Side chain swaps in a minibinder against an archaeal hydrolase

The target was L-2-amino-thiazoline-4-carboxylic acid hydrolase from Archaea. Its site was a helical surface of aromatic and aliphatic side chains mixed with small and polar residues, including several arginines.

Target sequence: MTEVPDIPLDQIQQRVVAMWMGSFYGSSGYVARKLGKKGLREFQDIGARQVAATFKQLGLDEPESVAMAIATNDKNLFGSQVEVAEGDGFVEIRRLRCGQMGGAKSFARVGASLIAKEHCKTCIESHWQKVFSELKMELQVEHTDEGCIMRISKQKA

Starting binder, with 65 residues and three helices: GMTPPAKEEAGFVLRLAAKETDPNEKSILRTFAMLIMAGGMPRPEAQRMLAEALAEWDGVLRRAQ

The predicted pose of the binder on its target:
């Protein structure tokens, strides 16, 4: 009987990042080519709505609980080095090293350099900004060389 | 079952995949749709769906070589 070896966690996370980013950007590119910018916007809106609905279904409707869920996913699925810090009326997700930024570099083949260059803008503007809007939360982002800082608070009435 | 927004997003992508004849493009779309569906399913169904997504994506990687 031959024992099947374990795969190191970082290799599992690299496979997950590659599959997620490859299929997400591949599908987004397809939608843009076939349905234009209007179709891509609808695709992005649907995706953000789905994520927000999942958080609501899980009872995650406060900035702190949403931030922890996002950070937990980043750390475990994408291998990010991430911290969550609470402040006066806000919470910050501090991606000291973002696993998705690392994964974006693996798309250095034909067309991949655009993904690496545009990923952080797409991540914030086309996804998280829309998700937090659905959750009635404000988002401010500082981009850094290896990640970002997401500051999240409740929207004022 | 799946959440309504997951059904909507996955359905949108799967309708595109059904019309696509290029096997690589079709598999990319199917992989993404499977990941969306998995995110909207209870854990046992999600695990089966993830296994299928990995198999579909492995086909994409093989065709890219």
């Amino acid at each position: 009987m031959t024992e099947v070896p374990d795969i190191p966690l970082d290799q599992i996370q690299q496979r997950v990042v590659a599959m997620w980013m490859g299929s997400f950007y591949g599908s987004s590119g397809y939608v843009a080519r076939k349905l234009g910018k209007k179709g891509l916007r609808e695709f992005q809106d649907i995706g953000a709505r789905q994520v927000a609905a999942t958080f609501k279904q899980l009872g995650l409707d406060e900035p702190e609980s949403v931030a922890m869920a996002i950070a937990t996913n980043d750390k475990n699925l994408f291998g990010s080095q991430v911290e969550v810090a609470e402040g006066d009326g806000f919470v910050e997700i501090r991606r000291l090293r973002c696993g998705q930024m690392g994964g974006a570099k693996s798309f250095a083949r034909v067309g991949a350099s655009l993904i690496a260059k545009e990923h952080c803008k797409t991540c914030i503007e086309s996804h998280w900004q829309k998700v937090f809007s659905e959750l009635k939360m404000e988002l401010q982002v500082e981009h850094t060389d290896e990640g970002c800082i997401m500051r999240i608070s409740k929207q004022k009435a | 079952g799946m959440t309504p927004p997951a059904k909507e997003e996955a359905g949108f992508v799967l309708r595109l995949a059904a019309k696509e004849t290029d096997p690589n493009e079709k598999s990319i779309l199917r992989t993404f749709a499977m990941l969306i569906m998995a995110g909207g399913m209870p854990r046992p169904e999600a695990q089966r769906m993830l296994a299928e997504a990995l198999a579909e994506w492995d086909g994409v990687l093989r065709r890219a070589q």

All structures and binding outcomes here came from a predictive model, and none was measured in an experiment. Every swap was made in the binder, and each variant was compared with the parent sequence, meaning the best design up to that point.

The first variant combined P5V, L16A and E20R. Binder P5 rested against target Q50 and A53, binder L16 grazed target Y30, V31 and L35, and the binder's loop residue E20 hydrogen bonded to target Y30. It ranked far lower, and the model could not place it reliably. Losing the hydrogen bond may have contributed, but the swaps were not separated.

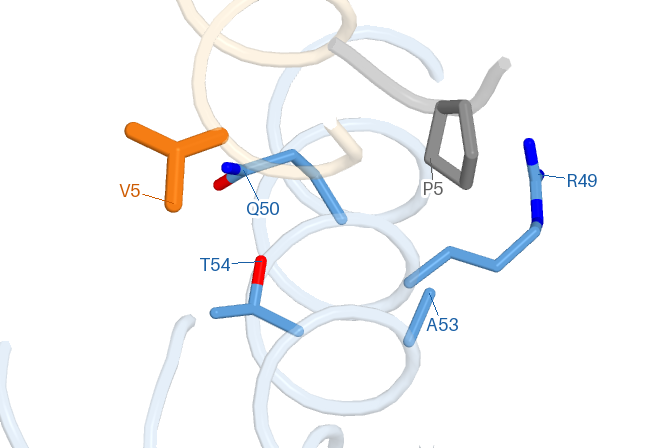
P5V near target R49, Q50, A53 and T54, overlaid on the parent pose, with the old side chain gray, the new one orange and target residues blue. The close-ups each come from a single predicted structure, whose polar contacts are dashed; the text follows the consensus of the predictions, so the two can differ.

T31V changed a helix 2 threonine that lay against target M19 and S23. Computed binding went up, and this became the parent sequence. Valine kept both partners, while binder F12, L16 and I36 gained contacts with target E42, L35 and W20, respectively. Replacing a hydroxyl with a methyl probably suited the neighboring methionine while preserving shape.

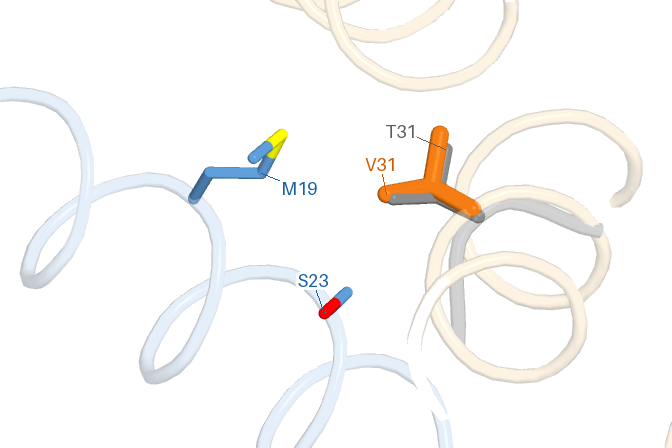
T31V beside target M19 and S23.

Next came E20W with L54I, replacing the glutamate bonded to target Y30 and a helix 3 leucine touching target M19. The pair was far inferior by the score and gave no dependable pose. Tryptophan cannot accept a hydrogen bond as glutamate does, and isoleucine branches closer to the backbone, so either could have disturbed the fit.

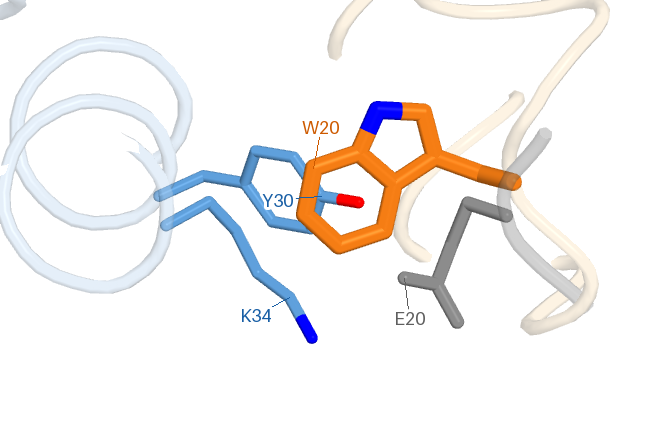
E20W overlaid on the parent pose, near target Y30 and K34.

W57F altered the helix 3 tryptophan covering target A18, M19, G22 and S23. This variant was predicted to bind much more weakly, with no clear docking position. Small target residues leave room for a broad ring, and phenylalanine was probably too small to fill it.

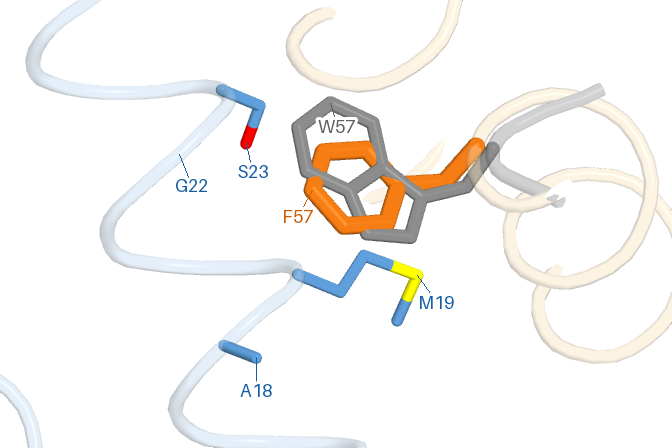
W57F with target A18, M19, G22 and S23.

P5A and V31I were tried together, where proline had touched target Q50 and A53 and valine had touched target M19 and S23. The ranking was essentially unchanged, so the parent sequence stayed. Alanine kept only target Q50, isoleucine kept both partners, and binder W57 lost target S23. Both positions seemed to tolerate modest changes, though opposing effects could have canceled.

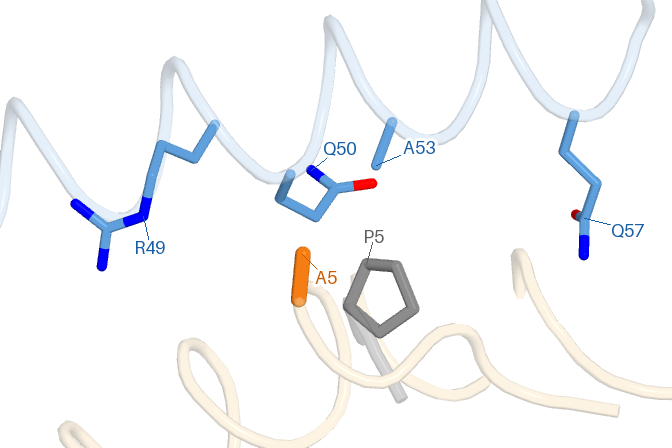
P5A near target R49, Q50, A53 and Q57.

Another variant carried A18D, E25D and G39Q. Of the old residues, only E25 had steady partners, lying against target Y30 and forming a salt bridge with target R33. It ranked higher, and all three swaps were carried forward. The shorter aspartate preserved both interactions, binder Q39 brushed target Q50 and T54, and binder D18 made no lasting contact. These contacts did not clearly explain the gain.

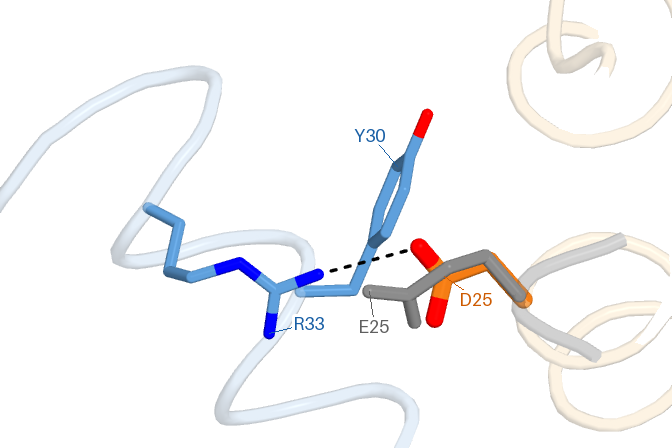
E25D beside target Y30 and R33.

G1Y replaced the N-terminal glycine, whose backbone hydrogen bonded to target Q57. Computed binding went down. Tyrosine only skimmed that glutamine and the bond disappeared, perhaps because it depended on glycine's flexibility.

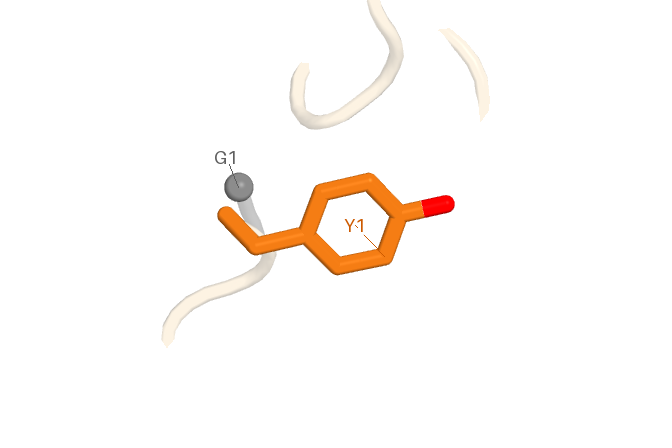
G1Y, with no target residue near enough to draw.

L35A shortened a binder leucine in helix 2 that sat against target M19 and W20. The result ranked far below the parent sequence. Alanine reached only the tryptophan, binder F12 lost target E42, and binder A6 picked up target Q50. Leucine's length was probably needed to cover this hydrophobic patch.

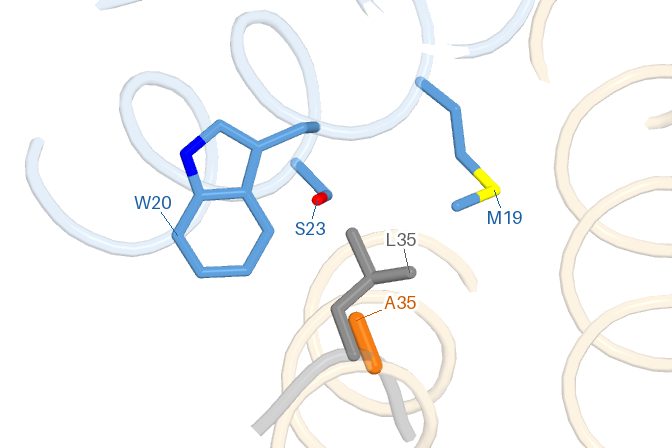
Binder L35A with target M19, W20 and S23.

M37K, Q47R and A51L changed positions in helices 2 and 3 that had no regular contact with the target. Predicted binding held about level, and the swaps were not kept. The new side chains found no steady partners either, which likely explained the indifference.

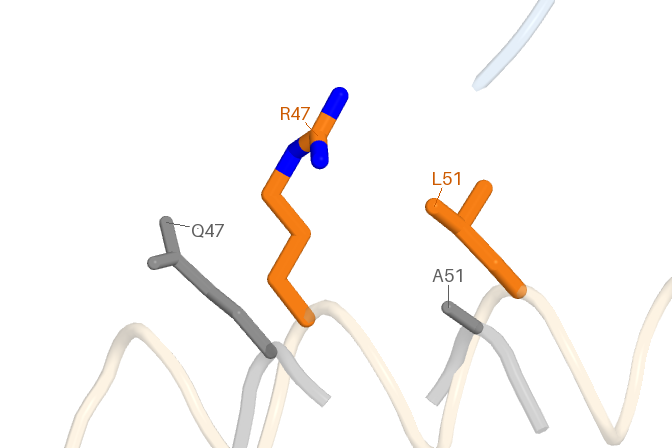
A51L and Q47R, with no target residue close enough to show.

E9R, L16K and L35Y came as a set. Binder E9 touched target I46 and hydrogen bonded to target Q50, binder L16 met target Y30 and L35, and binder L35 met target M19 and W20. Computed binding fell sharply, and no reliable complex emerged. Positive charges beside hydrophobic surface and crowding by the tyrosine were both plausible causes.

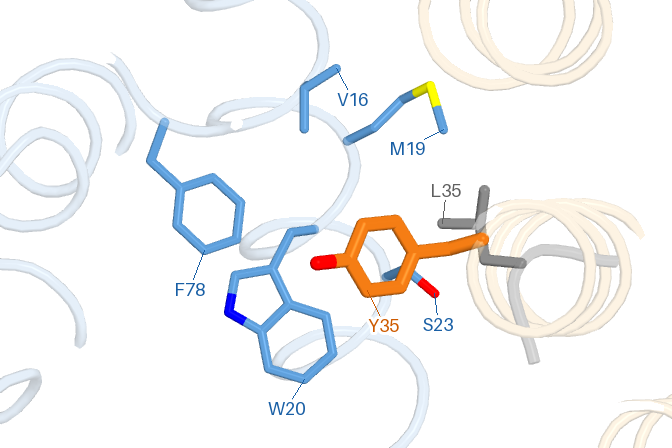
Binder L35Y among target V16, M19, W20, S23 and F78.

A6N enlarged a helix 1 alanine that lightly touched target Q50. By the score it was far inferior. Asparagine made a backbone hydrogen bond with that glutamine, but binder T3 lost target A53 and Q57, and binder P5 lost target R49. The larger residue may have displaced the binder's N-terminal end, costing more than the bond returned.

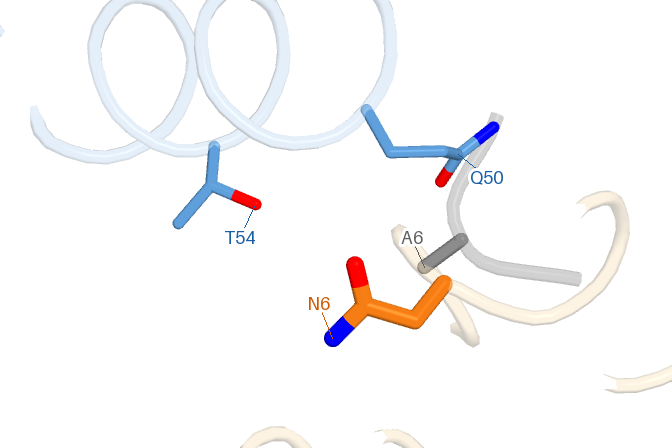
A6N near target Q50 and T54.

T3V was paired with F32L. The threonine lay against target A53 and Q57, and the helix 2 phenylalanine nestled among target W20, S23, F24, S27 and F43. This variant was predicted to bind more weakly. Valine had no steady partner, leucine lost target W20 and S27, and binder E9 traded its hydrogen bond to target Q50 for contact with target G47. Reduced packing at either swapped position could have been responsible.

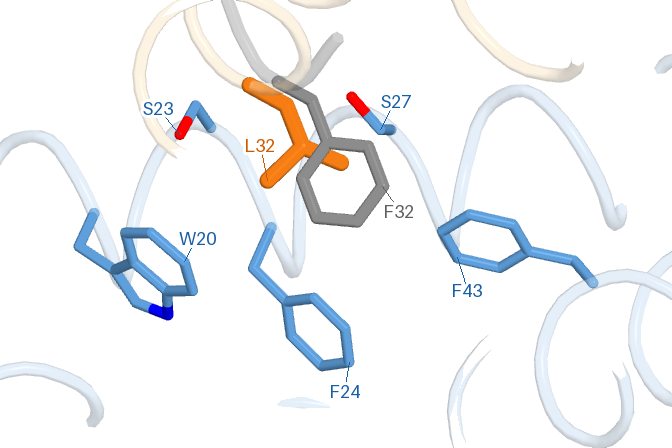
F32L among target W20, S23, F24, S27 and F43.

E8V replaced a helix 1 glutamate that leaned on target I46 and formed a salt bridge with target R49. It ranked much lower, and its placement was uncertain. Valine has neither the charge nor the reach for that pairing and is less favorable in helices, which could account for the drop.

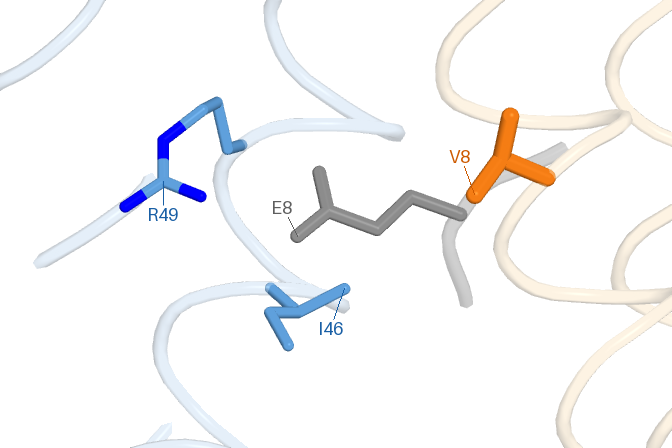
E8V beside target I46 and R49.

F32D, L35Q and L54V changed the ring that sat among target W20, F24 and F43, along with two leucines touching target M19. Predicted binding was far weaker, without a convincing pose. Burying a charge and an amide against hydrophobic surface was probably costly, although no single swap could be blamed.

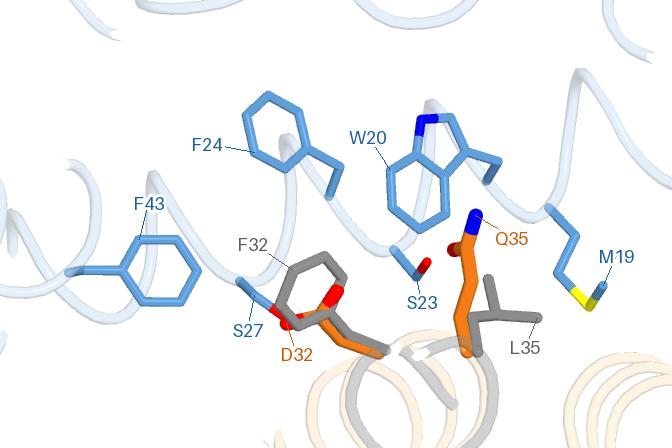
F32D and L35Q overlaid on the parent pose, with target M19, W20, S23, F24, S27 and F43.

E9Y came with G40S. The glutamate touched target I46 and hydrogen bonded to target Q50, while the glycine had no steady partner. The variant was predicted to bind more tightly and became the parent sequence. Tyrosine spread across target F43, I46, G47 and Q50, whereas serine made no lasting contact. The ring's wider coverage was the likelier cause, though it was not tested alone.

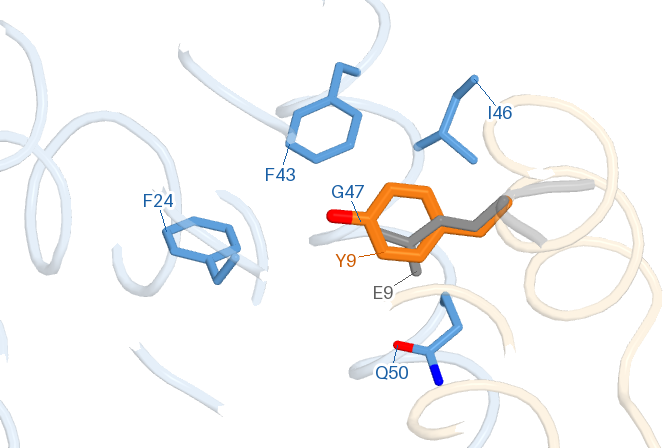
E9Y with target F24, F43, I46, G47 and Q50.

Y9F and L54D then altered that tyrosine, on target F43, I46, G47 and Q50, and the leucine lying against target R15 and M19. Together they ranked lower. Phenylalanine lost target Q50, and aspartate formed a salt bridge with target R15 but left target M19. Binder F12 and V13 also lost target E42 and F43, respectively. The new charge pair apparently did not make up for the lost packing.

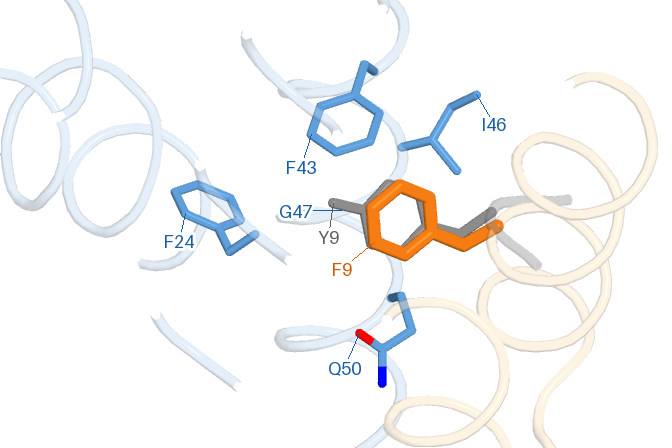
Y9F with target F24, F43, I46, G47 and Q50.

Y9A, D25E and I36L changed the same tyrosine, the aspartate paired with target Y30 and R33, and an isoleucine grazing target W20 and Q50. Computed binding went down steeply. Alanine held only target I46, glutamate kept both partners, and leucine just brushed target Q50. Removing the ring was the most obvious suspect, but the other swaps may have contributed.

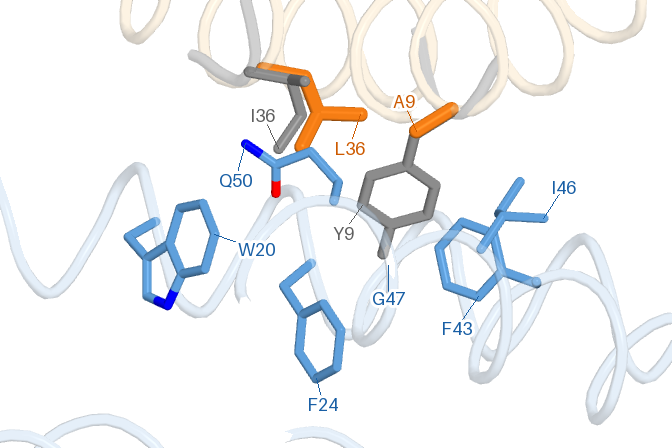
Y9A and I36L near target W20, F24, F43, I46, G47 and Q50.

The best design overall carried E9Y, A18D, E25D, T31V, G39Q and G40S. It ranked far higher than the start, and its interface was predicted with confidence.

Final sequence: GMTPPAKEYAGFVLRLADKETDPNDKSILRVFAMLIMAQSMPRPEAQRMLAEALAEWDGVLRRAQ

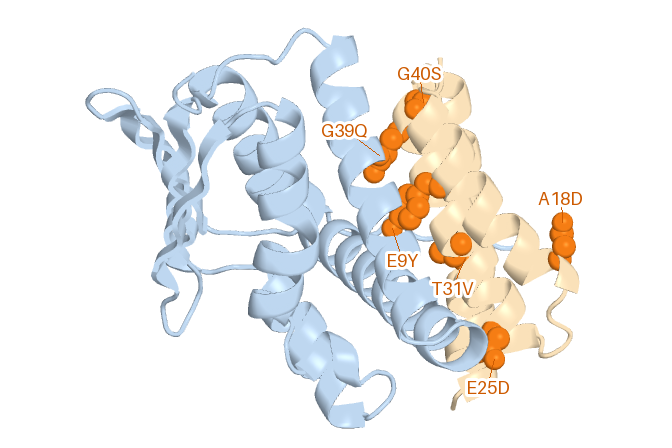
The final complex, with the target pale blue, the binder pale orange and side chains that differ from the start as orange spheres.

Against this target, the predictions favored a well-filled hydrophobic center. Binder V31, F32, L35, L54 and W57 covered the target helix around M19, W20 and S23, with binder I28 and L29 alongside. The preferred residues were tryptophan at 57, leucine at 35, valine over threonine at 31 and, less certainly, phenylalanine at 32 and leucine at 54. On helix 1, tyrosine at 9 appeared to suit target F43 and I46, next to binder F12.

Around that center, the predictions favored acidic binder residues at 8 for target R49, at 20 for target Y30 and at 25 for target R33, although only position 8 was tested alone. Binder D58 also paired with target R15. Small residues were preferred at binder positions 1 and 6. The changes to avoid, by these predictions, were shrinking the central side chains, making them polar, or giving up packing for a new hydrogen bond or salt bridge.